Interviewer: The target is the transcriptional regulator MraZ from Alphaproteobacteria: MNLFLSKFKNKIDVKGRVSIPVSFRNILLKDISQRMFCYPSLDAQAIDAGGQSLSKEIYALMDNLDPYSDERDYLSTALFGLSEELKIDNDGRVILSDALIDHAQIKDEVTFVGLGEKFQIWEPLKFESYLQQAQKKVKEQRLLLSKKNRGI

The starting minibinder is: NHHYSPEDIKEINKLLKELIKILKDVAKEIEDPNTKSFAENIAKLLKKYSKEPLSIAKYAFIALRFLIRNGFEKEAEKAAEILGKLLKILAK

Structure prediction before any mutation:
């Protein structure tokens, strides 16, 4: 299984064009669609991206809603219908839509972050802030576990 | 193209204002900068895309999910009610 790994930073131009890292592009081009499937991350100011399997995450969210209602069908349309399949051009670039850029508050650079079966696209400063907060939470968890093990 | 009545549009705008207020109020209580920024940005995007039905549904869902995951139970209950009312109008 080919996995999206590592972190890369690239510039994005005023039209929203950005190069996909070579290792990520190689995985996407082996996918049946040969496109970058992406949507605004539901849990962060980032873009979730990957191959066709990424659509399964949206489908799993629908399993938690009331099935067989017009409201569920409309929400499914909103989540899948506003998702984008971006063509990768001959130079390995995609054009991010204004809606994706707005959601992630991207300016003139992006950070690509591999997460295994998917990757994310972030504004670089927001990613660094997110990473610092995640590191603080891990340190706090270790401290709590240490106190518990001492029998406090 | 789906056409909403003037009464539906008025109710949508009322519900969006309520949801935006909820998000702005909880953002004041959030210490983590990224989480606070996300709440504020959801509110901004609900306002910016307030005339796009699919975007309304998406960001109202994201707002509800955000409130649940961050432990704002009372606000999440209200947001769920708002989302339900929005979806009934939008899915017509």
């Amino acid at each position: 299984m080919n996995l999206f790994l590592s972190k890369f930073k690239n510039k994005i131009d005023v039209k929203g064009r950005v190069s996909i890292p070579v290792s990520f592009r190689n995985i996407l081009l082996k996918d049946i669609s040969q496109r970058m499937f992406c949507y605004p991350s539901l849990d962060a100011q980032a873009i979730d991206a990957g191959g066709q399997s990424l659509s399964k995450e949206i489908y799993a969210l629908m399993d938690n809603l009331d099935p067989y209602s017009d409201e569920r069908d409309y929400l499914s349309t909103a989540l899948f219908g506003l998702s984008e399949e971006l063509k990768i051009d001959n130079d390995g670039r995609v054009i991010l839509s204004d809606a994706l850029i707005d959601h992630a508050q991207i300016k003139d650079e992006v950070t690509f972050v591999g997460l295994g079966e998917k990757f994310q696209i972030w504004e670089p400063l927001k990613f660094e802030s997110y990473l610092q907060q995640a590191q603080k939470k891990v340190k706090e968890q270790r401290l709590l576990l240490s106190k518990k093990n001492r029998g406090i | 193209n789906h056409h909403y009545s003037p009464e539906d549009i008025k109710e949508i705008n009322k519900l969006l204002k309520e949801l935006i207020k909820i998000l702005k109020d909880v953002a004041k209580e959030i210490e983590d900068p990224n989480t606070k920024s996300f709440a504020e940005n959801i509110a901004k995007l609900l306002k910016k895309y307030s005339k796009e039905p699919l975007s309304i549904a998406k960001y109202a869902f994201i707002a509800l999910r955000f409130l649940i995951r961050n432990g704002f139970e009372k606000e999440a209950e209200k947001a769920a009610e708002i989302l339900g009312k929005l979806l009934k109008i939008l899915a017509k």

Designer: All structures here are computer models, and the effects on binding are predicted from them, not measured.

Interviewer: The first trial changes binder Pro53 to Ile and Ile62 to Trp. What happens?

Designer: Predicted binding is greatly reduced. In helix 3, Pro53 only grazes target Tyr74, while Ile62 rests against target Leu42. The variant has no reliable placement on the target. Tryptophan may be too bulky there, but the two changes cannot be judged separately.

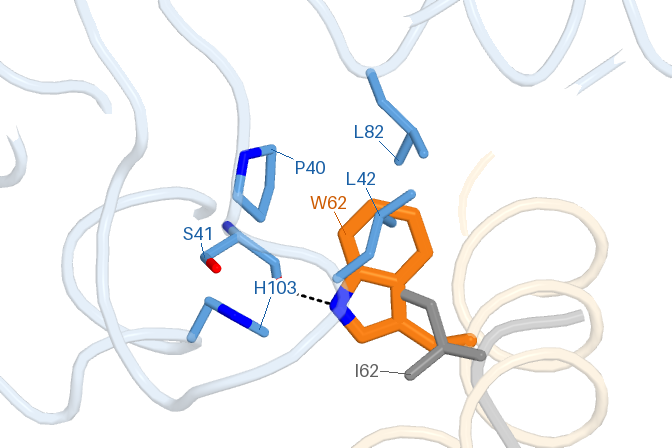
Binder Ile62 to Trp near target Pro40, Leu42 and Leu82, with the old side chain gray, the new one orange and target residues blue. Each close-up shows one of several predicted models, with close polar atoms joined by dashes; the text goes by what most predictions agree on, which may be fewer bonds.

Interviewer: Back on the starting design, what about Tyr4 to Thr with Phe38 to Ile?

Designer: That pair comes out far behind in the prediction. Tyr4, in a loop, hardly reaches target Tyr74, but Phe38 in helix 2 lies along the target loop from Leu42 to Gln45. Losing that broad ring could be the cost, though the new contacts are too uncertain to read.

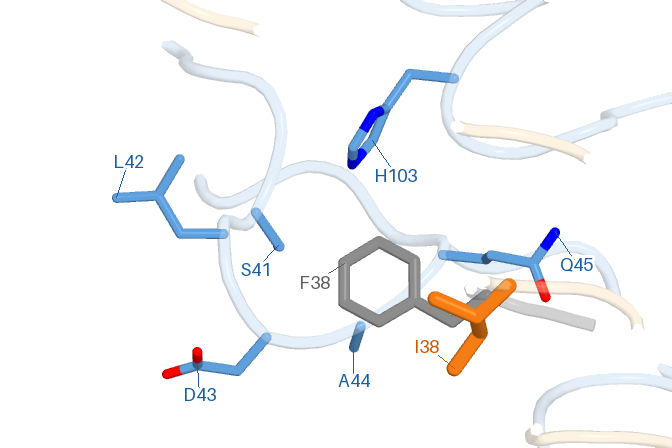
Binder Phe38 to Ile beside target Leu42, Asp43, Ala44 and Gln45.

Interviewer: And binder Phe61 to Tyr with Ala91 to Trp?

Designer: They are predicted to impair binding severely. Phe61 meets target Leu75 and Leu79, and Ala91 sits against target Asp70 and Tyr74. No dependable complex emerges, so a buried hydroxyl and crowding by tryptophan both remain guesses.

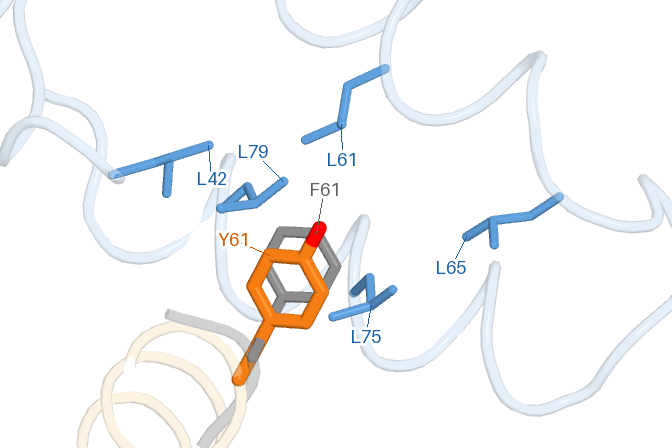
Binder Phe61 to Tyr with target Leu65, Leu75 and Leu79.

Interviewer: In binder helix 2, how do Asn34 to Phe and Ser37 to Asp fare?

Designer: Predicted binding is improved, making this the incumbent. Position 34 trades hydrogen bonds to target Ser129 and the Lys126 backbone for packing against target Trp122, Ser129 and Tyr130. Asp37 keeps serine's hydrogen bond to target Gln45 and turns the one to Lys126 into a salt bridge. Either added burial or charge pairing could be responsible.

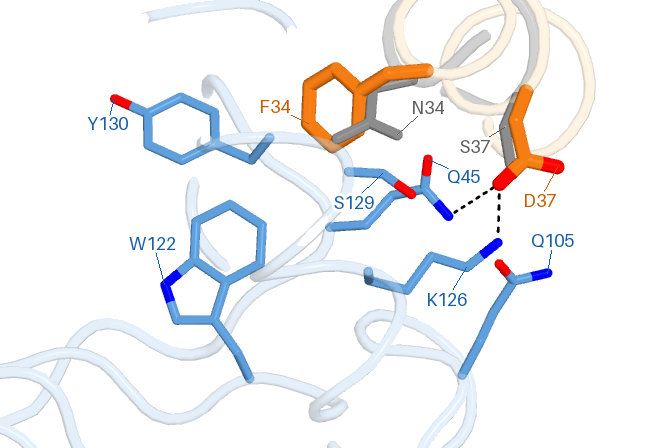
Binder Asn34 to Phe and Ser37 to Asp among target Gln45, Trp122, Lys126, Ser129 and Tyr130.

Interviewer: What does binder Phe61 to Gln do?

Designer: Predicted affinity is much lower. In the incumbent, the ring nestles among target Leu65, Leu75 and Leu79, and with glutamine the binder finds no convincing position. A polar amide probably suits that oily patch poorly.

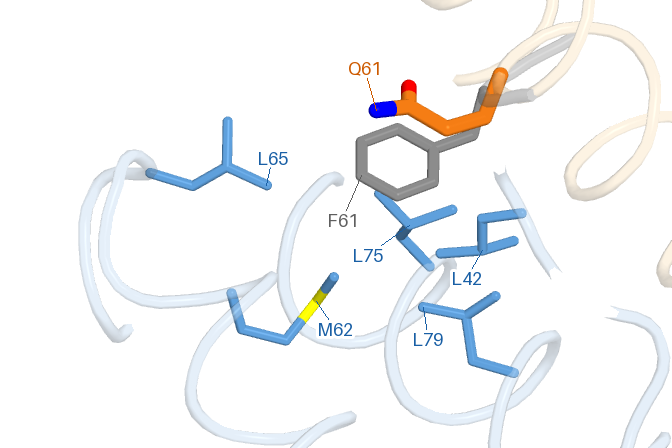
Binder Phe61 to Gln facing target Leu65, Leu75 and Leu79.

Interviewer: How about Tyr49 to Ile, in binder helix 2?

Designer: It comes out behind in the prediction. Tyrosine hydrogen-bonds to target Asp102, whereas isoleucine makes no lasting contact. Binder Tyr59 gains packing against target His103, apparently too little to replace that bond.

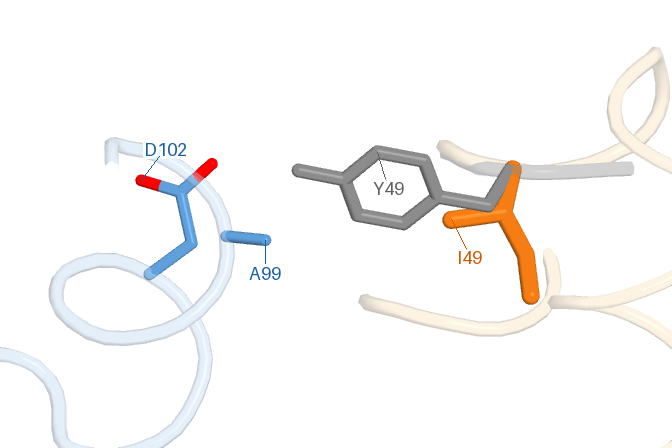
Binder Tyr49 to Ile near target Ala99 and Asp102.

Interviewer: What follows from changing binder Phe34 to Ile?

Designer: Predicted binding is essentially unchanged, so Phe34 stays. Isoleucine still touches target Ser129 but loses Trp122 and Tyr130, while binder Lys58 picks up target Pro40. This suggests the aromatic contacts are dispensable.

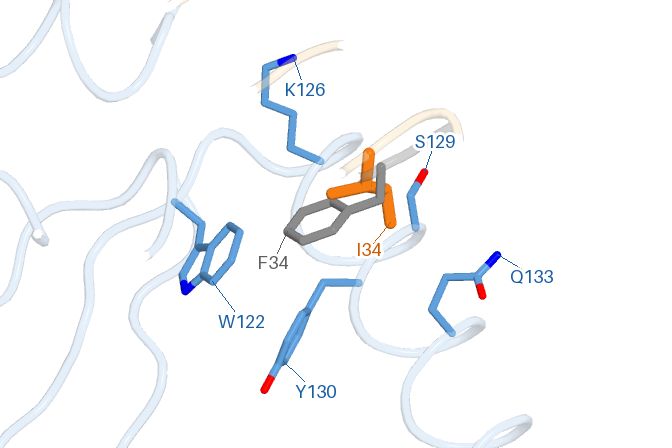
Binder Phe34 to Ile with target Trp122, Ser129 and Tyr130.

Interviewer: And binder Asp32 to Thr together with Phe38 to Leu?

Designer: Predicted binding is sharply reduced. Loop position 32 touches target Gln133 either way. Leu38 keeps target Ala44 and Gln45 but loses the ring's contact with Asp43. Poorer coverage of that loop is plausible, although removing the charge at 32 may also matter.

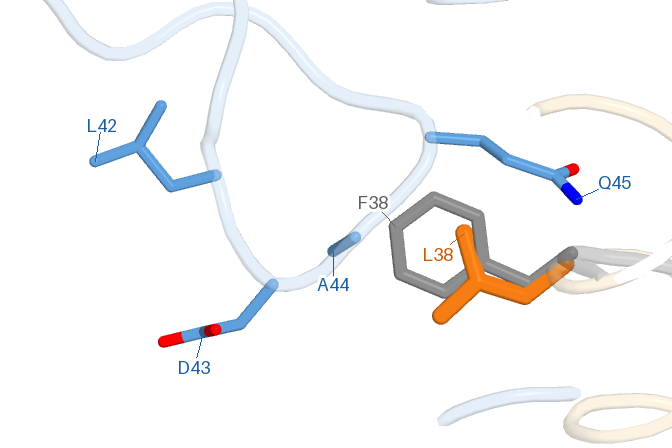
Binder Phe38 to Leu alongside target Asp43, Ala44 and Gln45.

Interviewer: Where does Asn41 to Leu, in binder helix 2, land?

Designer: It comes out ahead in the prediction and is carried forward. Asparagine hydrogen-bonds to target Gln105 and the His103 backbone; leucine instead fits against both residues and Gln45. Binder Phe34 gains packing and a backbone hydrogen bond with target Gln45, and binder Phe38 reaches target Leu42, though binder Arg69 loses packing on target Asp43. Even among polar residues, a snug nonpolar side chain seems able to outweigh hydrogen bonds.

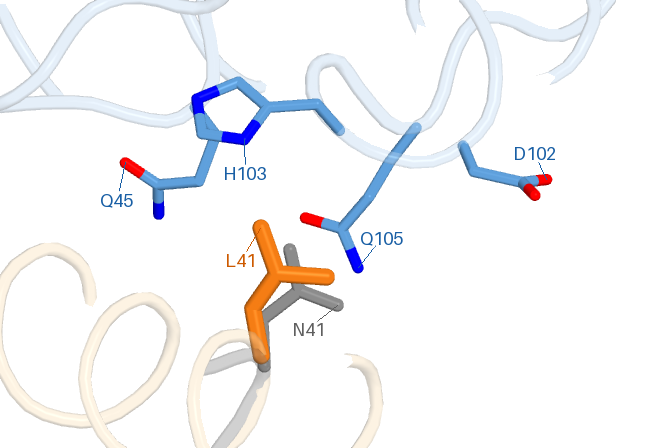
Binder Asn41 to Leu amid target Gln45, His103 and Gln105.

Interviewer: What about binder Asp37 to Thr with Leu90 to Glu?

Designer: Predicted affinity is far lower, and the modelled arrangement is unreliable. Threonine cannot form aspartate's salt bridge to target Lys126, and glutamate puts a charge where Leu90, in helix 4, leans on target Tyr74. Either could be harmful.

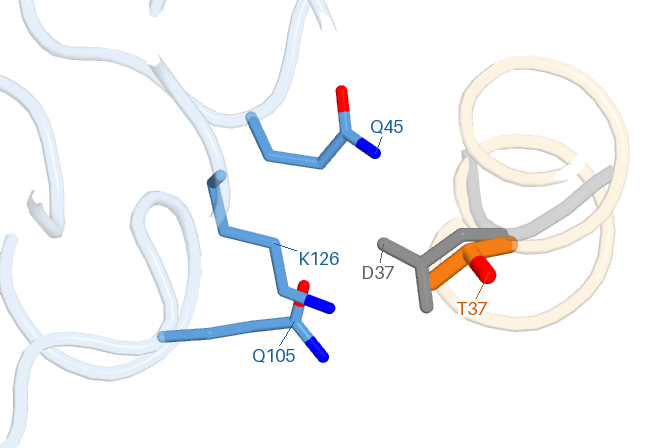
Binder Asp37 to Thr, overlaid on the incumbent's pose, with target Gln45, Gln105 and Lys126.

Interviewer: How do binder Tyr49 to Lys and Arg65 to Lys compare with the incumbent?

Designer: They fall well behind in the prediction, leaving no trustworthy contacts to inspect. Tyr49 hydrogen-bonds to target Asp102, and Arg65 in helix 3 forms a salt bridge with target Asp43. Lysine could in principle pair with either acid, so reach and geometry may count beyond charge.

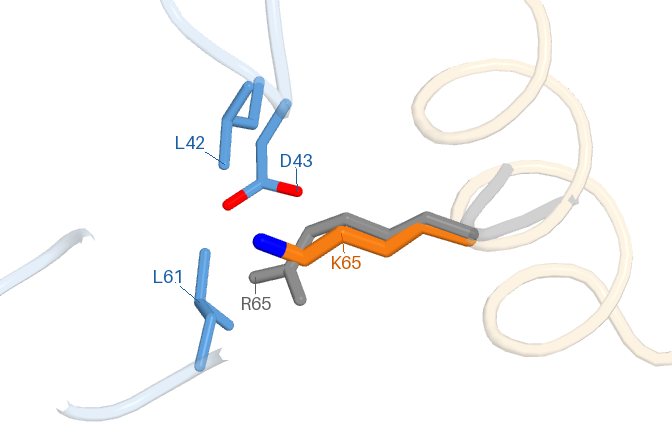
Binder Arg65 to Lys, overlaid on the incumbent's pose, near target Leu42 and Asp43.

Interviewer: And binder Asp37 to Glu with Leu54 to Lys?

Designer: The pair is predicted to impair binding greatly. Glu37 keeps the salt bridge to target Lys126 but loses the hydrogen bond to Gln45. In helix 3, Leu54 covers target Tyr74, Thr77 and Ala78, whereas lysine retains only Ala78. Binder Phe34 also loses target Ser129. A new salt bridge from binder Asp32 to target Lys137 apparently cannot offset these losses, and neither change can be singled out.

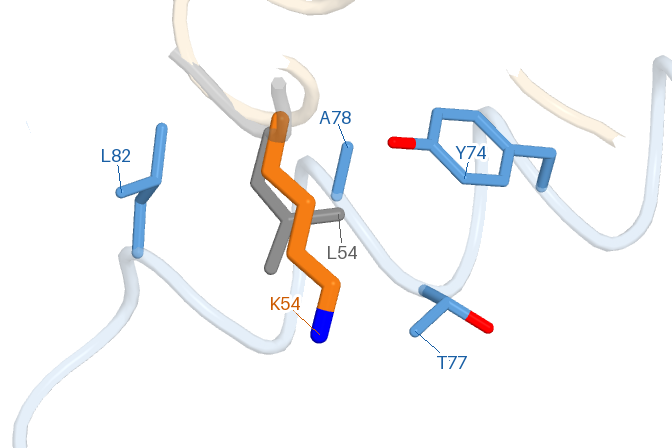
Binder Leu54 to Lys beside target Tyr74, Thr77 and Ala78.

Interviewer: What happens with Lys58 to Tyr, in binder helix 3?

Designer: Predicted affinity is much higher, and this becomes the incumbent. Tyrosine keeps lysine's contacts with target Pro40, Leu79 and Leu82, adds Leu42, and hydrogen-bonds to the Pro40 backbone. A ring with a polar tip likely suits this mostly nonpolar site better than a charge. Binder Arg65 gains packing on target Leu42 as binder Phe38 loses it, and binder Arg69 settles against target Asp43 again.

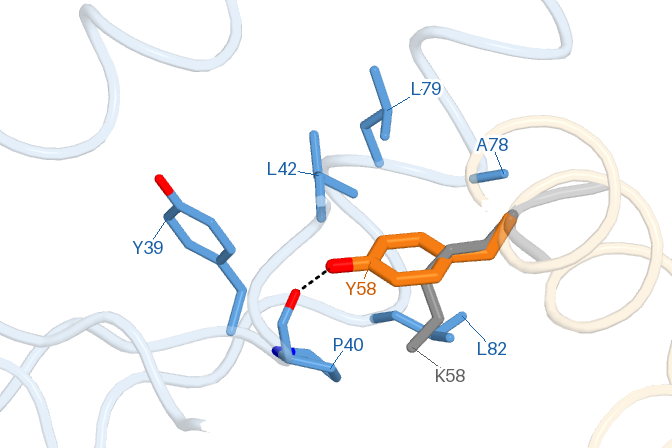
Binder Lys58 to Tyr among target Pro40, Leu42, Leu79 and Leu82.

Interviewer: How does binder Tyr4 to Phe fare?

Designer: Predicted binding is about the same, so the incumbent stands. Tyrosine merely brushes target Tyr74 and phenylalanine makes no consistent contact, suggesting the hydroxyl contributes little.

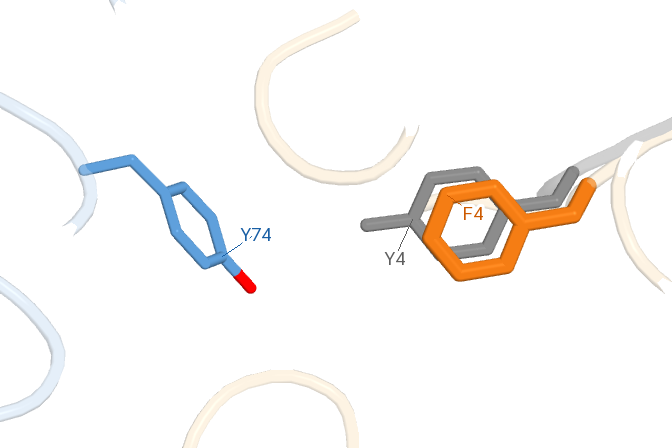
Binder Tyr4 to Phe near target Tyr74.

Interviewer: And Gly84 to Lys, in binder helix 4?

Designer: It comes out roughly level in the prediction and is not kept. Both residues only skim target Glu71, and no salt bridge appears despite the opposite charges.

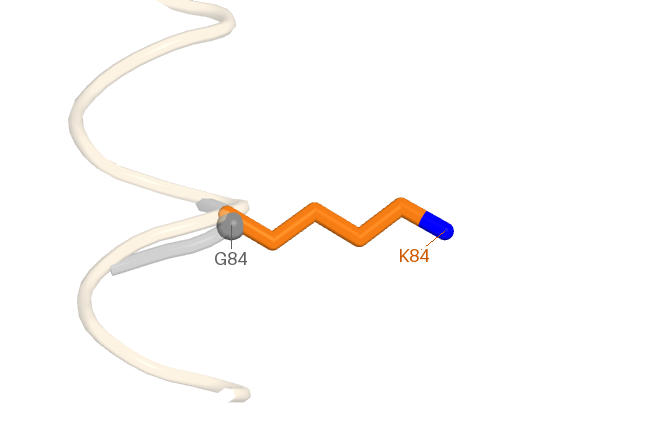
Binder Gly84 to Lys, with no target residue close enough to show.

Interviewer: Which design is best overall?

Designer: The one carrying Asn34 to Phe, Ser37 to Asp, Asn41 to Leu and Lys58 to Tyr. Its predicted binding is greatly improved over the start, and its interface is modelled with confidence: NHHYSPEDIKEINKLLKELIKILKDVAKEIEDPFTKDFAELIAKLLKKYSKEPLSIAYYAFIALRFLIRNGFEKEAEKAAEILGKLLKILAK

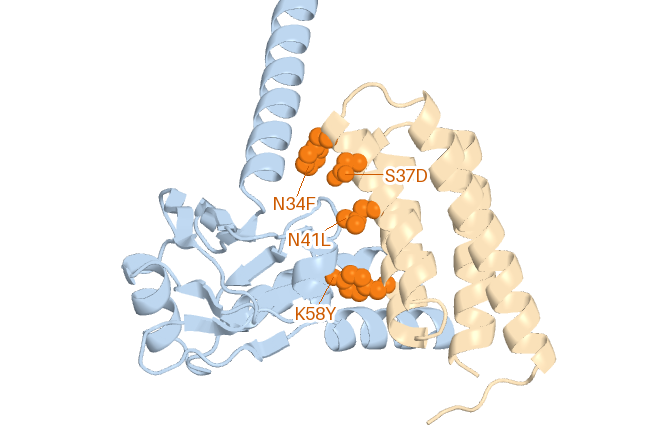
The whole final complex, with the target pale blue, the binder pale orange and the changed side chains as orange spheres.

Interviewer: So what does this target want from a binder?

Designer: The predictions favor nonpolar cover for the target's leucine-rich surface and Tyr74, supplied by binder Leu54, Tyr58, Phe61, Ile62 and Leu90. Single changes most clearly support tyrosine at 58, which also bonds to the target backbone, phenylalanine at 61, leucine at 41 beside target His103, and tyrosine at 49 reaching target Asp102.

Paired changes more tentatively support binder Asp37 between target Gln45 and Lys126, and binder Phe38 and Arg65 at the target's Asp43 loop. Binder position 34 accepts phenylalanine or isoleucine, while the peripheral changes at 4 and 84 make little difference.

The predictions argue against a polar amide at binder position 61 or losing the hydrogen bond at 49. Less certainly, they also disfavor charges at 54 and 90, smaller side chains at 38, and tryptophan at 62 or 91.